# Maturing a Helical Minibinder Against a TPR-like Protein

The target was a TPR-like protein from Basidiomycota, possibly one domain of a longer chain. The binder was an 89-residue minibinder whose first two helices supply the residues discussed here.

Target sequence: MHECAKSRAVIYANLAACHLKLEDNAGAVKACNEALLDDPAYIKALHRRAQANETIGNWSSLSSALDDYKTLSQMHETPASLRATLRTKLQTLPPRIEEVGKKEKEEMMQKLKGVGDSVLGWFGLSTDNFKITQQEGGGSSIQFVPNQGTKK

Starting design: MSKSKKHKLKKIEFKLSLYKIQREFVKALLDFVLKQLDKLEKGKGKLSKKERKEKIKKLKIIAKILKKLVKKISKKIDKLKKKEKKVKS

The target's site is mostly helical. At one end, Trp59, Ser60, Ser63, Asp67 and Thr71 form a largely polar patch. Glu104, Lys105, Met108 and Leu112 lead from there to a greasier region with Val115, Val119, Leu120, Trp122 and Phe123. Strand residues Phe130, Ile142 and Phe144 add more hydrophobic surface.

Every structure here, and every statement about binding, is a computer's prediction and not a measurement. Each design was compared with the working design, the best found so far. For the starting design, the model could not place the binder on the target with any confidence, so its contacts are unknown.

## 1. Q22M/F25Y

This design changed two positions on binder helix 1, swapping polar Gln22 for greasy Met and giving Phe25 a hydroxyl as Tyr. Computed binding went down, and the starting design stayed the working design. Neither the old nor the new complex had a trustworthy placement, so no contact explains the loss, and the two mutations cannot be separated.

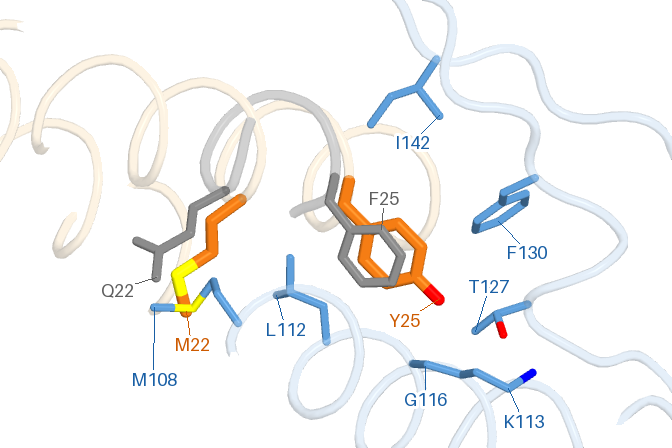
Q22M and F25Y near target residues Met108, Leu112, Gly116 and Ile142, with the old side chains in gray, the new ones in orange and the target's residues in blue. Throughout, dashed lines are the polar contacts of just the one model drawn; only those that persist from model to model count as bonds in the text.

## 2. L18Q/K58E

Here Leu18 on helix 1 became polar Gln, and Lys58 on helix 2 became Glu, reversing its charge. The design scored below the working design, which was kept. L18Q removes a greasy side chain, a plausible cost if that position faces the target, but the placement was too uncertain to show whether it does.

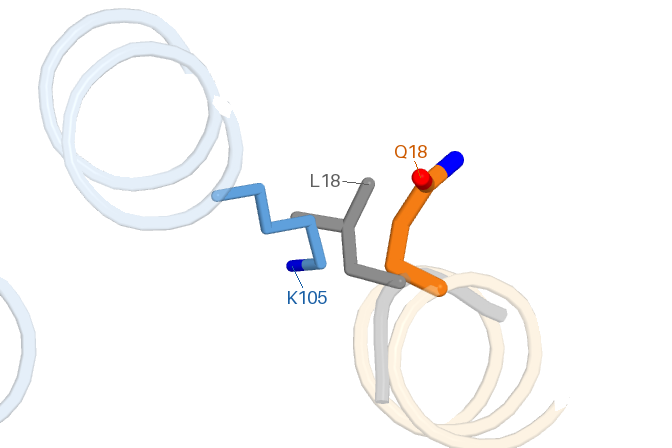
L18Q near target residue Lys105, with the old binder laid onto the new pose.

## 3. L29I/Q36D

Leu29 became Ile, a change of shape more than of character, while Gln36 gained a negative charge as Asp. Both lie on helix 1. The result was a predicted loss, and neither mutation was carried forward. With no reliable contacts before or after, the cause stays open.

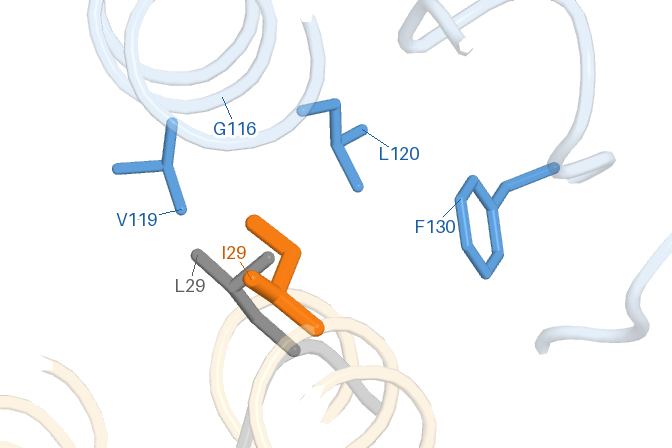
L29I near target residues Gly116, Val119, Leu120 and Phe130.

## 4. F14Q/Q36M

This design replaced the aromatic ring of Phe14 with polar Gln and made Gln36 a greasy Met, both on helix 1. Computed binding fell, so the working design did not change. Losing the ring may have hurt, but that is only an inference: the interface was still unresolved, and Q36M came along with it.

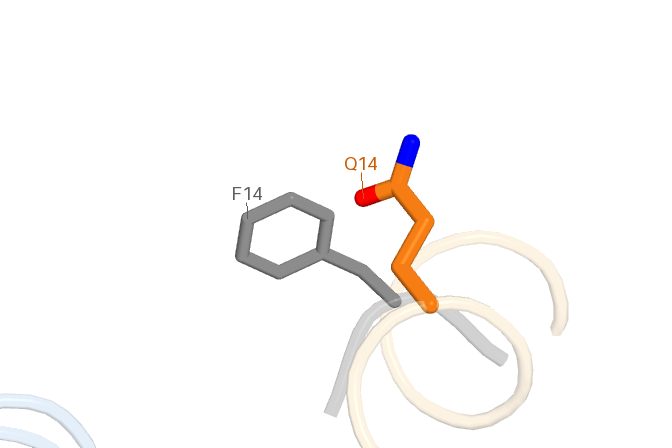
F14Q, with the old binder laid onto the new pose; no target residue lies close enough to be drawn.

## 5. F14L/L29Q/Q36R

Three helix 1 positions changed together: Phe14 to the smaller, non-aromatic Leu, Leu29 to polar Gln, and Gln36 to positively charged Arg. The design scored below the working design and was set aside. Two of the three mutations cut back hydrophobic bulk, which may matter, though no dependable contacts were available to test the idea.

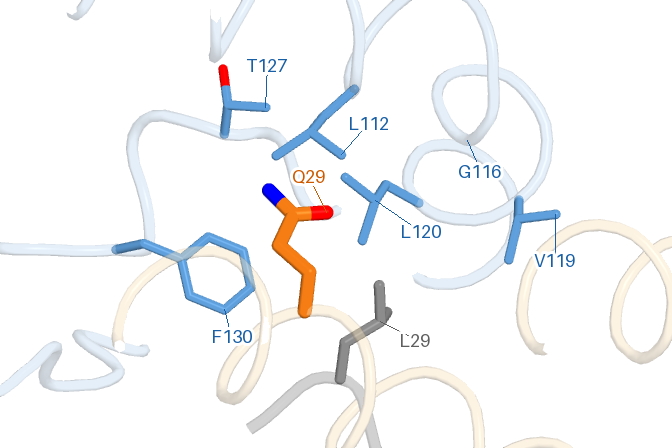
L29Q near target residues Leu112, Gly116, Val119, Leu120 and Phe130.

## 6. I21T

A single mutation turned Ile21 on helix 1 into the smaller, more polar Thr. The prediction was essentially level with the working design, which was retained. Since nothing else changed, this suggests that position 21 tolerated the swap, at least in a complex whose arrangement was still unclear.

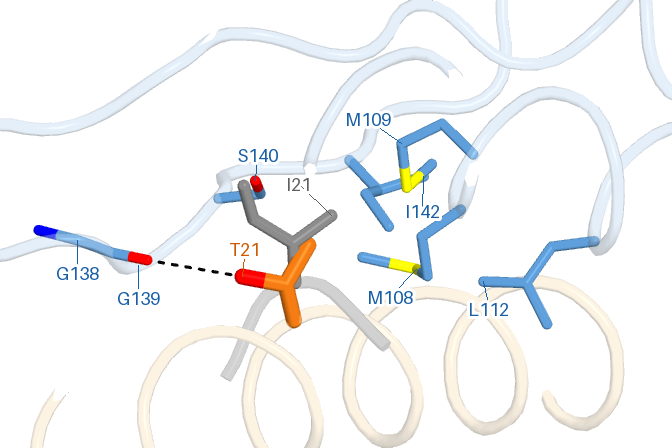
I21T near target residues Met108, Met109, Leu112 and Ile142.

## 7. F14W/L29K

Phe14 became Trp, a larger aromatic, and Leu29 became Lys, placing a charge where there had been a greasy side chain. Computed binding went down, and the working design stood. The charge at position 29 is one possible reason, but the pair was tested only together and its contacts could not be trusted.

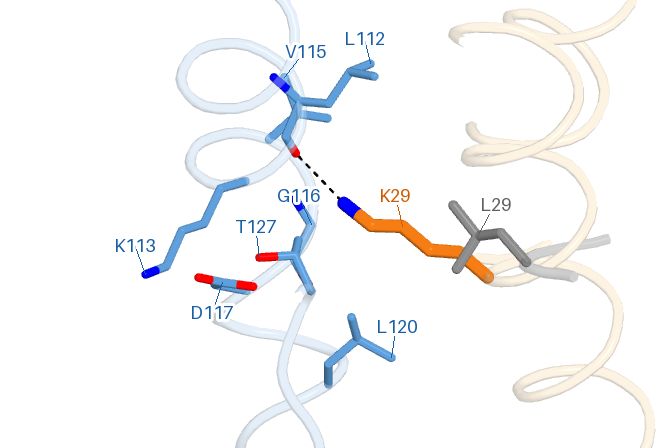
L29K near target residues Leu112, Lys113, Val115, Gly116 and Leu120.

## 8. Q22M/A28K

Q22M returned, this time beside A28K, which replaced a tiny side chain on helix 1 with a long, charged one. Again there was a predicted loss, and the working design was unchanged. Lys may be too bulky or too polar at position 28, but without a settled interface neither mutation can be blamed.

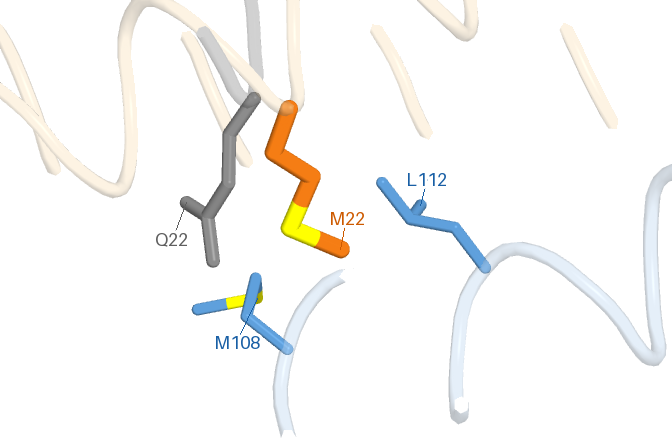
Q22M near target residues Met108 and Leu112.

## 9. L29A

This mutation stood alone, trimming Leu29 to Ala. The design scored below the working design and was not kept. The fall can be assigned to position 29, and it fits a need for greasy bulk there, although the model still gave no firm contacts to confirm it.

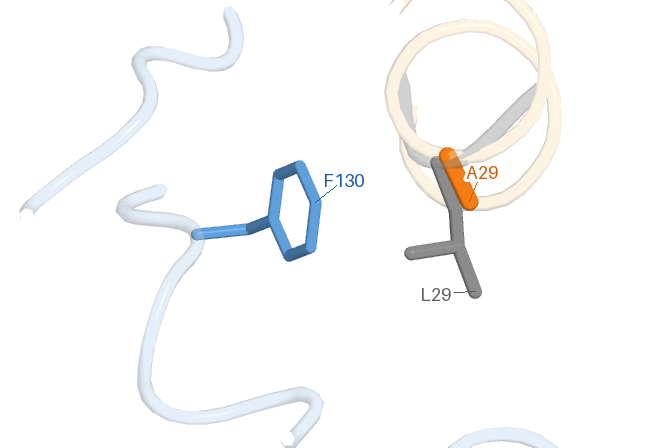
L29A near target residue Phe130, with the old binder laid onto the new pose.

## 10. H7L/E24I

Two polar residues on helix 1 became greasy: His7 turned into Leu and Glu24 into Ile. Computed binding rose by a large margin, and this became the working design. The model now placed the binder confidently, with Leu7 against the target's Ser63 and Asp67, and Ile24 against Ser141 and Ile142. A greasy side chain beside Ile142 is a sensible match, probably a better one than a charged Glu. The old contacts were unknown, however, and the two mutations share the credit.

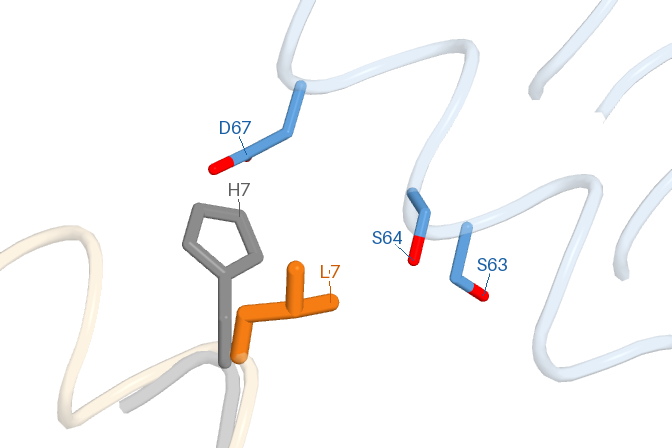
H7L near target residues Ser63, Ser64 and Asp67, with the old binder laid onto the new pose.

## 11. F32N/K55E/K58R

Phe32 on helix 1 became small, polar Asn, while on helix 2 Lys55 became Glu and Lys58 became Arg. The predicted loss was large, and the working design stayed in place. Phe32 had rested against the target's Leu120 and Phe123; Asn32 touched Phe130 instead. Position 55 made only a glancing contact before and after, and Arg58 kept the contact with Trp122. Phe25 and Ala28 also lost their contacts with Phe144. Swapping an aromatic for a polar side chain in a greasy pocket is the likeliest cause, though the three mutations were not tested apart.

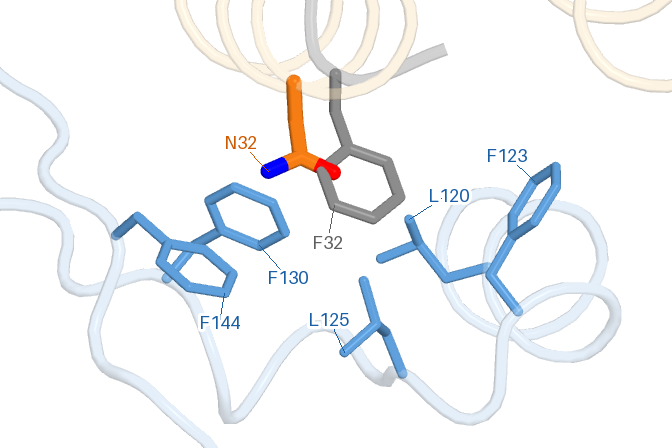
F32N near target residues Leu120, Phe123, Leu125, Phe130 and Phe144.

## 12. K3Q/F14Y

On helix 1, Lys3 became the uncharged Gln and Phe14 became Tyr. Computed binding went up, and the design was carried forward. Lys3 had hydrogen-bonded to the target's Gln74; Gln3 bonded to Asp67 and Thr71 instead. Tyr14 stayed against Trp59 and Gly101, gave up its packing with Lys105, and gained a hydrogen bond to Glu104. Keeping the ring while adding a polar group plausibly suits this mixed patch, but the pair does not show which mutation helped more.

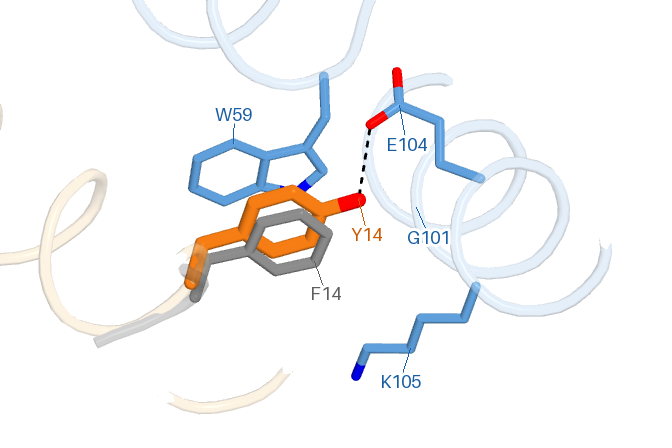
F14Y near target residues Trp59, Gly101, Glu104 and Lys105.

## 13. Q3G/L59M

Gly replaced the recently introduced Gln3, removing its side chain, and Leu59 on helix 2 became Met. The prediction hardly moved, so the working design was kept. Gly3 lost the hydrogen bonds to Asp67 and Thr71 and only grazed Asp67, while Met59 held the same contact with Phe123 that Leu59 had made. The bonds at position 3 may therefore count for little, unless L59M offset their loss.

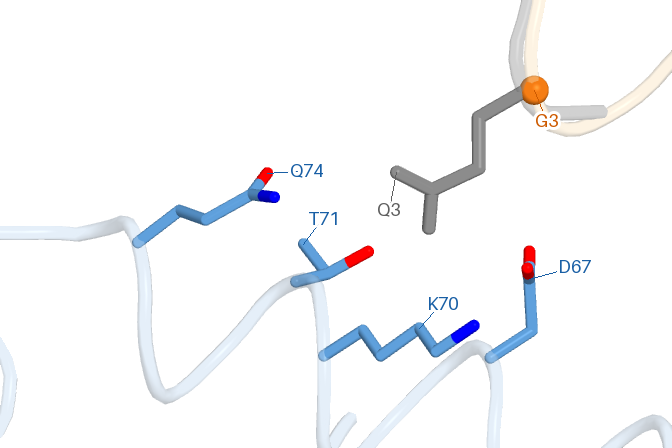
Q3G near target residues Asp67, Lys70, Thr71 and Gln74.

## 14. L18F

Only Leu18 on helix 1 changed, to the larger, aromatic Phe. The design scored above the working design and replaced it. Leu18 had lain against the target's Lys105 and Met108; Phe18 kept both and reached Glu104 as well. The wider side chain probably covers more of this surface, and because the mutation was alone, the predicted gain belongs to it.

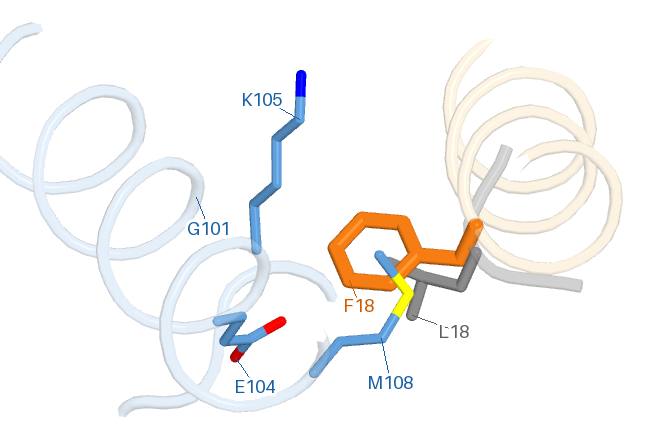
L18F near target residues Gly101, Glu104, Lys105 and Met108.

## 15. F25Y/V26H/Q36K

Three helix 1 positions changed: Phe25 to Tyr, Val26 to His and Gln36 to Lys. Computed binding improved, and the design was adopted. Tyr25 kept the contacts Phe25 had made with Leu112, Gly116, Ile142 and Phe144, and added a hydrogen bond to the backbone of Leu112. His26 only skimmed Leu112 and Val115, where Val26 had made no steady contact. Lys36 stayed against Phe123 and gained a hydrogen bond to the backbone of Lys152. The two new hydrogen bonds are the likeliest source of the gain, but their shares are unknown.

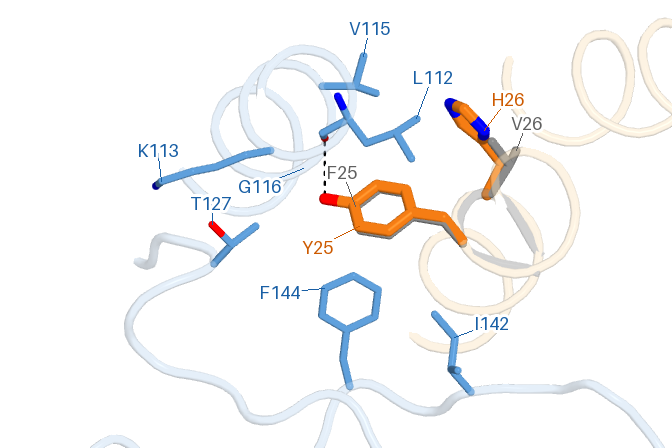
F25Y and V26H near target residues Leu112, Val115, Gly116, Ile142 and Phe144.

## The best design

The design from the fifteenth round was the best overall, with computed binding far above the starting design and a confidently predicted interface.

Final design: MSQSKKLKLKKIEYKLSFYKIQRIYHKALLDFVLKKLDKLEKGKGKLSKKERKEKIKKLKIIAKILKKLVKKISKKIDKLKKKEKKVKS

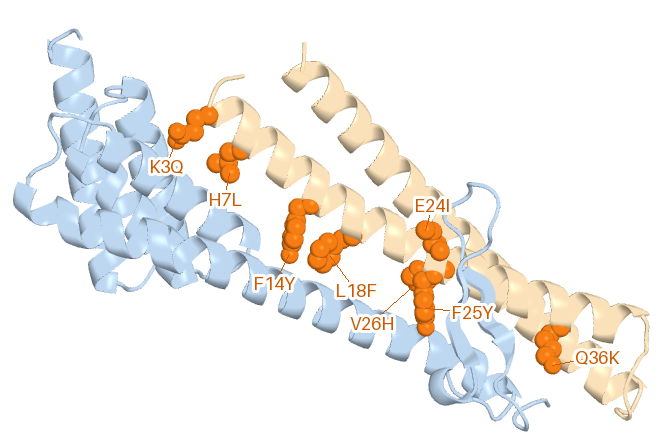
The whole final complex, with the target in pale blue, the binder in pale orange and the side chains that differ from the start as orange spheres.

## What this target wants from a binder

The predictions favor a binder whose first helix carries most of the interface, with a greasy core and polar contacts around it. Position 29 is the clearest core site: Leu lies against Val115, Gly116, Val119, Leu120 and Phe144, and trimming it to Ala alone was predicted to hurt. Ile, Gln and Lys there also came with losses, though always beside other mutations. Phe32 fills the neighboring pocket of Leu120, Phe123 and Phe130, and a polar Asn looks unwise. Ile24, near Ile142, arrived with H7L in the largest gain.

Toward Glu104, aromatic side chains look best. Phe at position 18 beat Leu on its own. At position 14, Tyr came with a gain, while Gln, Leu and Trp came with losses, all in mixed designs.

Polar groups seem to help where they can bond without giving up packing, as with Tyr25 and Lys36. Both keep some doubt: F25Y accompanied a loss in the first design, and Asp, Met and Arg at position 36 were tried only in combinations that fell. Positions 3, 21 and 59 appear more forgiving. On helix 2, Lys58 rests against Trp122, and designs that changed it fared worse, though never through that mutation alone. Above all, the predictions advise against placing polar or shortened side chains in the greasy core.